# Editing a nanobody against a CID domain-containing protein

Target, a CID domain-containing protein from Bilateria: MEAVNAFNQELFSLMEMKPPISRAKMILITKAAIKAIKLYKHVVQIVEKFIKKCKPEYKIPGLYVIDSIVRQSRHQFGTDKDVFGPRFCKNITATFQYLYLCPSEDKV

Starting nanobody (both chains are numbered sequentially): QVQLVESGGGLVQAGGSLRLSCTASGRNSRFDLAAWFRQAPGKERDRVSAILVSVELIWYHDSVKGRFTISRDNAKNTVYLQMNSLKPEDTAVYYCAALILSSSDPFKPHTYWGQGTQVTVSS

The predicted pose of the binder on its target:
Amino acid sequence: MEAVNAFNQELFSLMEMKPPISRAKMILITKAAIKAIKLYKHVVQIVEKFIKKCKPEYKIPGLYVIDSIVRQSRHQFGTDKDVFGPRFCKNITATFQYLYLCPSEDKV
Amino acid sequence: QVQLVESGGGLVQAGGSLRLSCTASGRNSRFDLAAWFRQAPGKERDRVSAILVSVELIWYHDSVKGRFTISRDNAKNTVYLQMNSLKPEDTAVYYCAALILSSSDPFKPHTYWGQGTQVTVSS
Repeated sequence: MEAVNAFNQELFSLMEMKPPISRAKMILITKAAIKAIKLYKHVVQIVEKFIKKCKPEYKIPGLYVIDSIVRQSRHQFGTDKDVFGPRFCKNITATFQYLYLCPSEDKV
Repeated sequence: QVQLVESGGGLVQAGGSLRLSCTASGRNSRFDLAAWFRQAPGKERDRVSAILVSVELIWYHDSVKGRFTISRDNAKNTVYLQMNSLKPEDTAVYYCAALILSSSDPFKPHTYWGQGTQVTVSS
């Protein structure tokens, strides 16, 4: 539980920062998630809560947190042993409902 | 500089199929998130489907679920939208959008949009 609380604090501290979020910060969040792997279901739930509650400017950073955790888990444990990817998939529809790409100002 | 090149649109009878493609043309470009949007005349641009590429987490709008399939070819840096059982209400300009993370600034991602491809479904 201490590792999960540390992960929660690290993730939610993003809301004290302005994007773009530094690579160093993303590495710290990812390491904290991996350290809490025994409670991976809580880690995933915390990320889903963050994406639901955060201001729009943090939705894309939240997506990159998912990406970073799953990529590191697959690198470290192998794709067939990664527990985070399958767990994120269980609620992916709800998670994507809170994500949005930039409004329709098409910029290119 | 990355450019998205869309293809595969056209005119099709109701019940038919089309496959849209979206290819990033820049070297070493890697999609982090790819999405399809569509816009019918006089309407807001609407989300159709999205994929978080590295882990293949996929989303579909309810109006297309079961009929449309998003996929990625990693070797070609291309995202596809397979559209089956097309209906007249699917008529729209379809846009590919991509979020591409720069290797030199990994947490300031760039959003890119294609120019759009017309899909027209006749009854």

Every structure and outcome here is a computed prediction, not a laboratory measurement.

## The three CDR loops

The first trial makes L52→F in the binder's CDR2. The starting design has no reliable pose, so its residues have no assignable contacts. Relative to this running best, the predicted interaction is neither stronger nor weaker, and the pose stays uncertain.

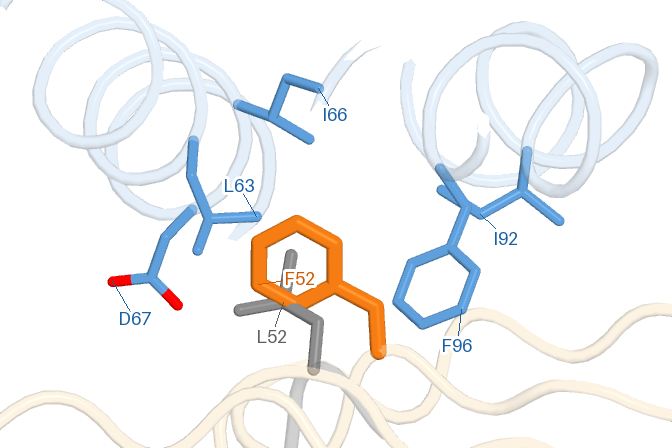
L52→F near target L63, I66 and F96, with the old side chain gray, the new one orange and target residues blue. In every panel, a dashed line is a polar contact in that particular model; some don't hold up in repeat predictions, and the text doesn't count them.

L33→E puts an acid in CDR1. The variant is modelled as a weaker binder. It has no dependable pose either, so contacts cannot explain the loss.

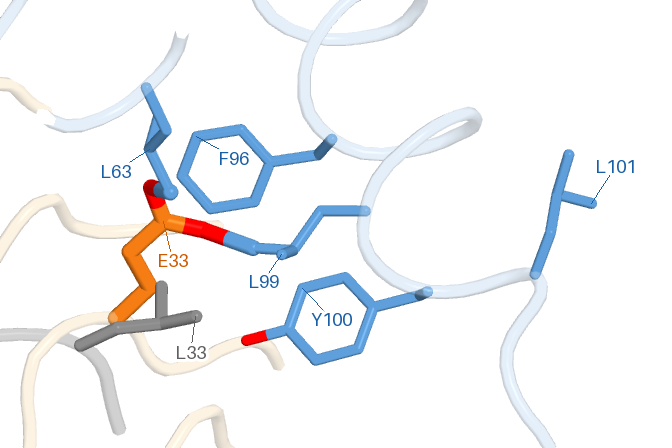
L33→E near target L63, F96 and Y100.

L101→W enlarges a side chain in the binder's CDR3. Swapping it in is expected to leave an about equally good binder, still without a settled pose.

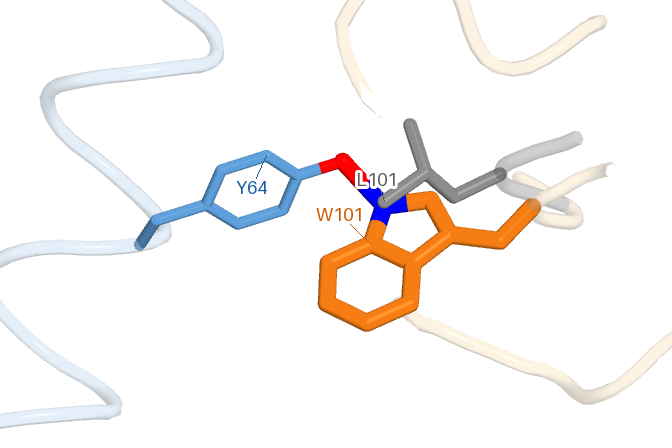
L101→W near target Y64, with the old binder overlaid on the new pose.

K108→G removes a positive side chain from CDR3. With this edit, the running best is roughly matched in predicted binding, and placement remains unresolved.

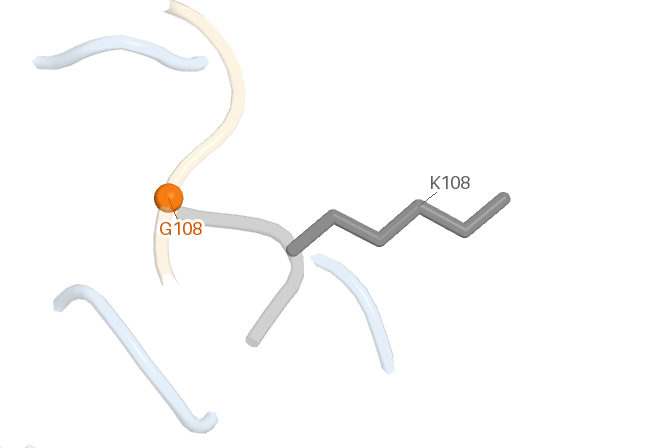
K108→G, with the old binder overlaid on the new pose and no target residue close enough to draw.

L99→I moves a side-chain branch in the binder's CDR3. The variant is predicted to bind much like the running best. The isoleucine rests against target I60, but the edit is not kept.

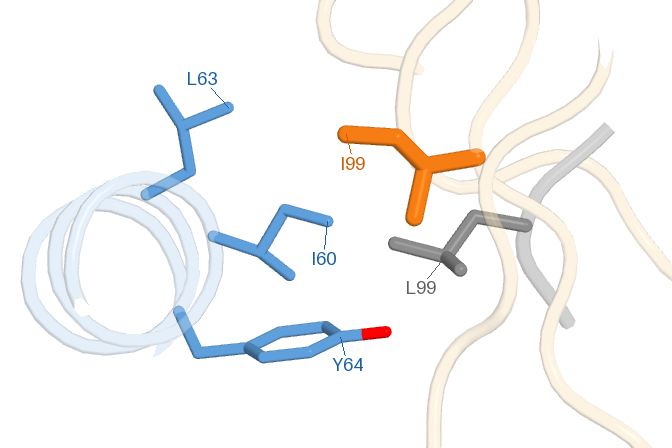
L99→I near target I60, L63 and Y64.

R30→W + S54→N + V55→R alters CDR1 and CDR2 together. The combination seems to leave predicted affinity lower. No trustworthy pose emerges, and the edits' effects cannot be separated.

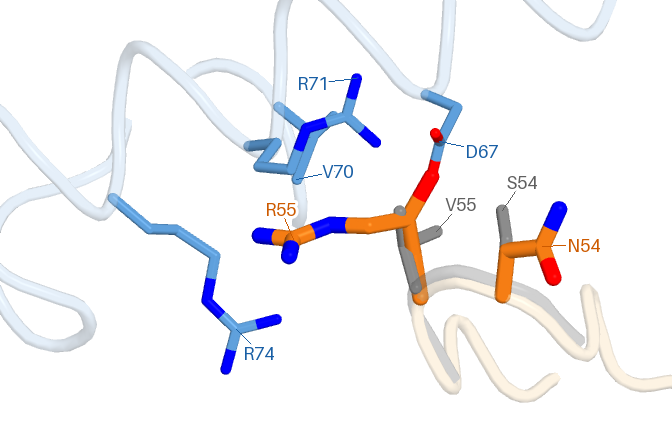
V55→R and S54→N near target D67, R71 and R74, with the old binder overlaid on the new pose.

V55→L + L99→K + L101→Y spans CDR2 and CDR3. Relative to the running best, the computed interaction is weaker. There are again no reliable contacts to suggest why.

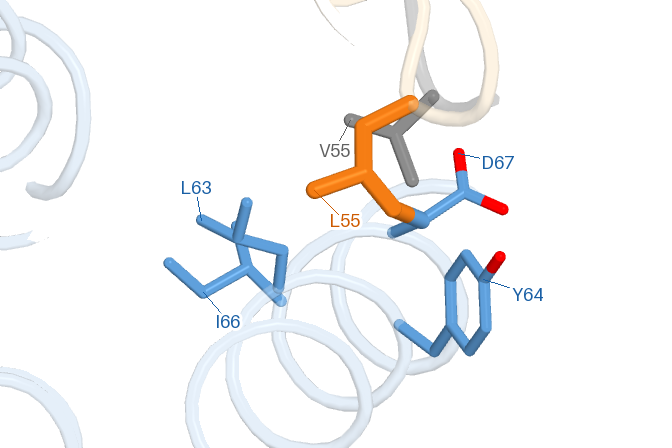
V55→L near target L63, Y64 and I66, with the old binder overlaid on the new pose.

D32→S takes an acid out of CDR1. The modelled variant is seemingly no different as a binder. The serine only grazes target D67, and the starting design remains the running best.

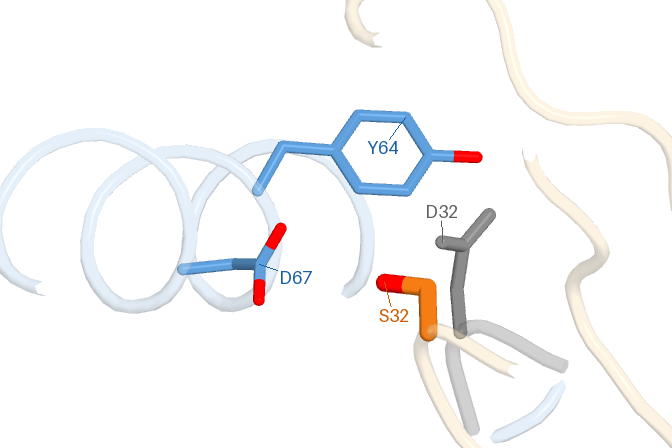
D32→S near target Y64 and D67.

L33→I + L101→V + D105→W changes one CDR1 and two CDR3 residues. Swapping these in is predicted to give a stronger binder, which becomes the running best. Contacts are now defined: binder I33 meets target L63, V101 meets target Y64, and W105 lies against target R23. Added nonpolar contact plausibly settles the pose, though this trial cannot credit any single edit.

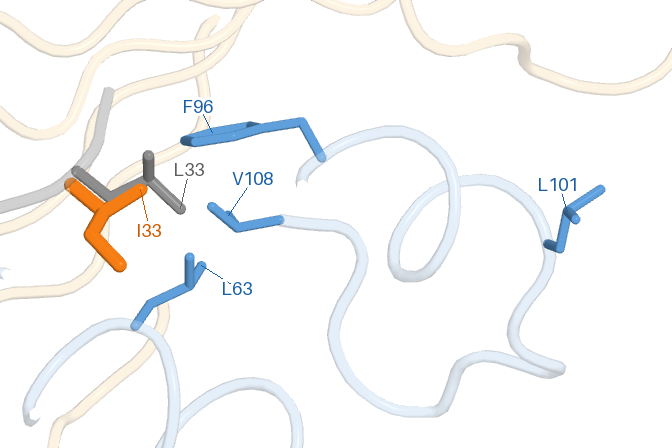
L33→I near target L63, F96 and V108.

## The faces around target Y64 and I92

The next trial is D32→L + L57→M + I58→S. Binder D32 touches and hydrogen-bonds to target Y64, L57 contacts target C89 and I92, and I58 brushes I92. With these edits, the running best is outperformed in predicted binding, so all three carry forward.

L32 lies against target L63, Y64 and D67, M57 keeps the leucine's partners, and S58 has no stable contact. Binder R30 gains a salt bridge to target D67 and contact with R71, although binder R72 now nears the like-charged target R74. Binder L52, V55 and W59 lose contact with target D67, R74 and T93, respectively. Replacing an acid beside D67 with a nonpolar residue may help, but that edit is not isolated.

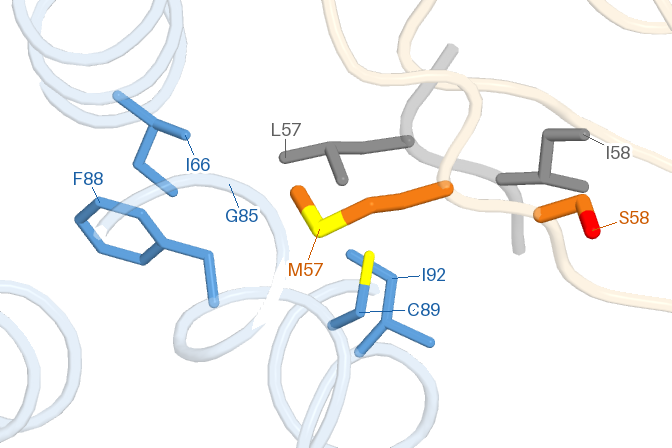
L57→M and I58→S near target F88, C89 and I92.

F107→W enlarges a CDR3 ring that touches target I60 and Y64, at a position whose backbone hydrogen-bonds to that of target I21. The variant is predicted to bind more tightly and becomes the running best. W107 retains those interactions, while binder P109 gains target D106. The larger ring may fill the site better, though its unchanged partners do not establish this.

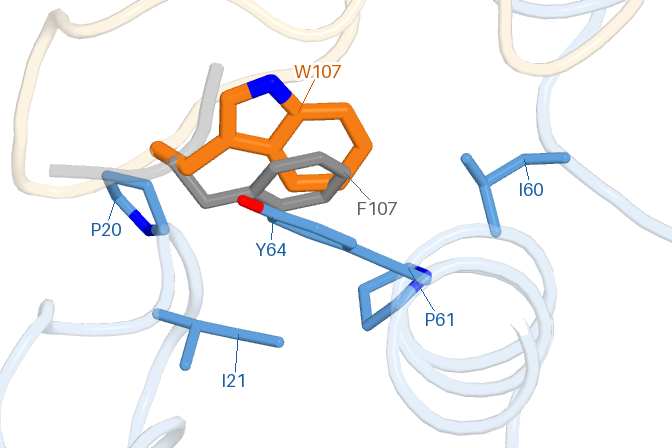
F107→W near target I21, I60 and Y64.

V55→T adds a hydroxyl to a CDR2 residue that contacts target C89. This seems to leave predicted affinity far lower. The pose shifts, and T55 meets target V70 instead. Binder S54 and M57 gain contacts, but F37 and R47 lose target V108, and binder L99 loses target D106. Since threonine and valine are similar in shape, polarity in a nonpolar patch is the likely problem.

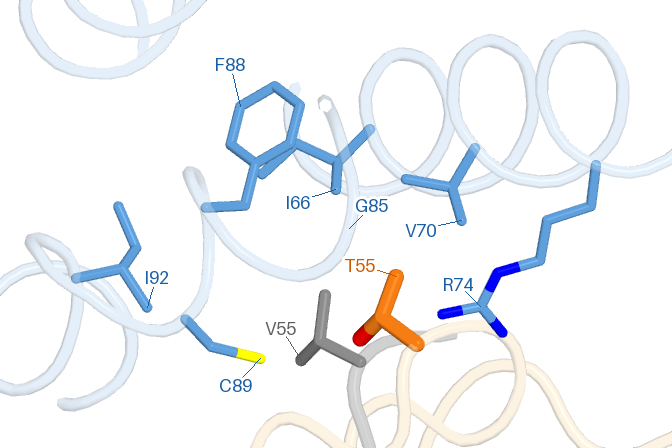
V55→T near target V70, F88 and C89.

In L32→M + L99→Y + V101→I, the original residues touch target L63 and D67 (L32), I60, D106 and V108 (L99), and Y64 (V101). Relative to the running best, the predicted interaction is much weaker. M32 trades D67 for Y64, Y99 touches target I60 and L101, and I101 stays on Y64. Binder I33 and F37 lose target V108, and L52 loses target F96. Extra bulk may push the surfaces apart, but no one edit can be blamed.

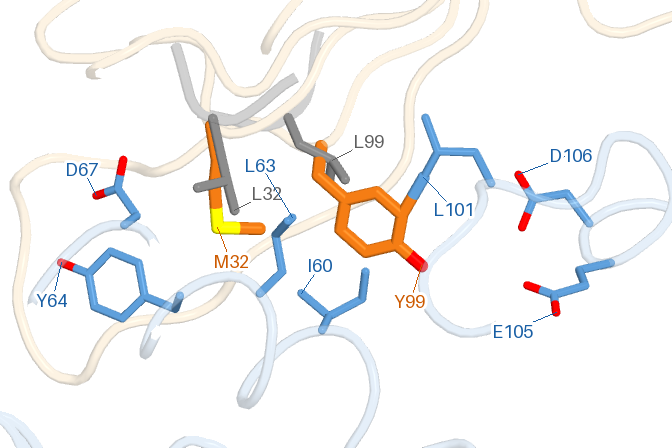
L99→Y and L32→M near target I60, L63 and Y64.

L52→T replaces a CDR2 leucine that sits among target L63, I92 and F96. The variant is modelled as a far weaker binder. T52 keeps only F96, and the pose moves, separating binder R30, L32 and F37 from target R71, D67 and V108, respectively. The shorter, polar side chain probably underfills this hydrophobic site.

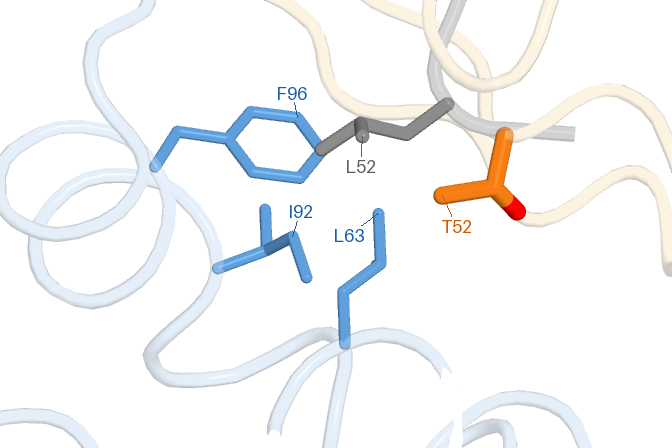
L52→T near target L63, I92 and F96.

## The edges of the interface and the I60 patch

R30→K + S54→A + W105→D changes all three loops. Binder R30 forms a salt bridge with target D67 and leans on R71, S54 touches D67, and W105 covers target I21, S22, R23, M26 and Y64. Swapping in these edits is expected to leave a much weaker binder. The pose is different: K30 and D105 hold no lasting contacts, and A54 only skims D67 and R71. Losing the salt bridge and the tryptophan's broad surface could both contribute.

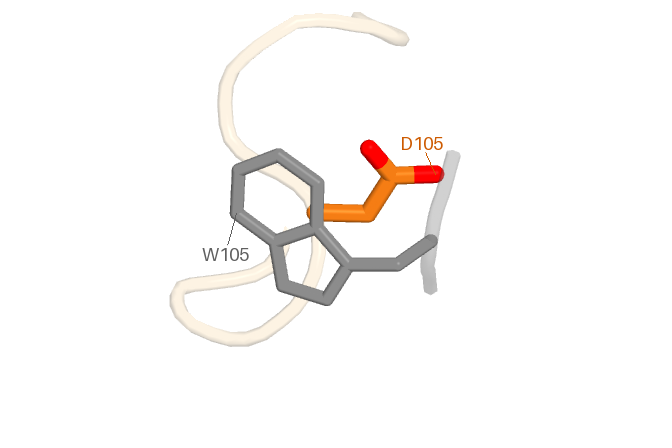
W105→D, with the old binder overlaid on the new pose and no target residue close enough to draw.

W105→F alone puts a smaller aromatic in place of the tryptophan spanning target I21 to R23, M26 and Y64. Here the running best is predicted to be the better binder by a wide margin. F105 finds no consistent partner and the pose shifts, with binder L52, L99 and P106 losing target F96, D106 and P20, respectively. Aromatic character alone appears insufficient, and the reach of tryptophan's double ring probably matters.

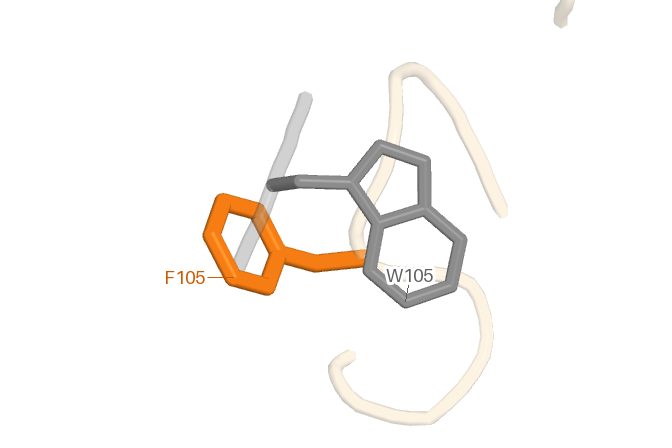
W105→F, with the old binder overlaid on the new pose and no target residue close enough to draw.

L99→I is tried again, now with the binder's leucine touching target I60, D106 and V108. The variant is predicted to bind more tightly, and the edit is kept. I99 retains I60 and V108 but leaves D106, while binder I33 gains target F96. Branching nearer the backbone may let the surfaces fit more closely. The same edit made little difference in the starting design, so its benefit seems to depend on the surrounding interface.

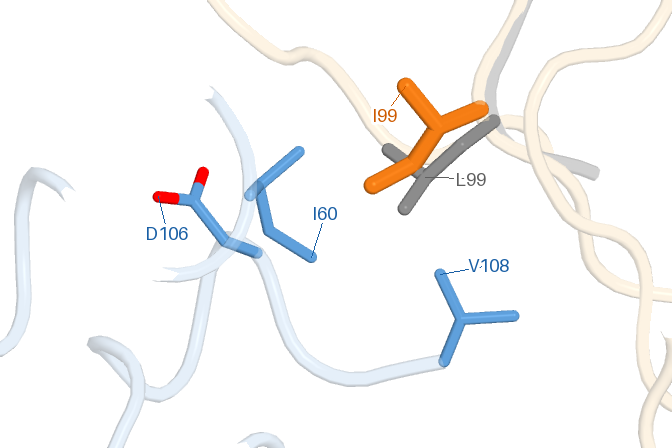
L99→I near target I60, D106 and V108.

## The whole interface

The overall best design carries D32→L + L33→I + L57→M + I58→S + L99→I + L101→V + D105→W + F107→W. It has a confidently modelled interface and is predicted to bind far better than the start.

Final sequence: QVQLVESGGGLVQAGGSLRLSCTASGRNSRFLIAAWFRQAPGKERDRVSAILVSVEMSWYHDSVKGRFTISRDNAKNTVYLQMNSLKPEDTAVYYCAAIIVSSSWPWKPHTYWGQGTQVTVSS

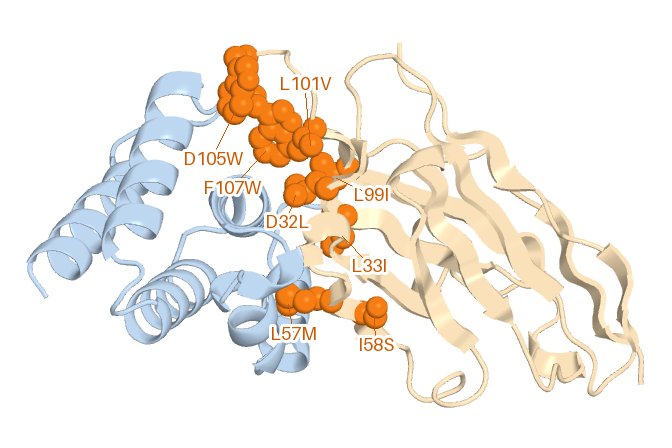
The final complex, with the target pale blue, the binder pale orange and side chains that differ from the start as orange spheres.

The predictions favor a largely hydrophobic binding surface. Tryptophan suits binder position 105, against target I21 to R23, M26 and Y64, and position 107, against target P61 and Y64 with a backbone hydrogen bond to I21. Aliphatic residues at binder 32, 33, 52, 99 and 101 together cover target I60, L63, Y64, I66, F96 and V108. Binder V55 and M57 extend this nonpolar surface across target V70, C89 and I92.

Polar contacts complete the modelled interface, although none is tested alone. Binder R30 pairs with target D67, framework R47 hydrogen-bonds to target Y100 and the V108 backbone, and binder T111 bonds to the backbone of target E105 and D106.

The predictions argue against an acid at binder 33, the polar threonine at 52 or 55, and a smaller ring at 105. Lysine or tyrosine at 99 also warrants caution, though each appears only alongside other edits.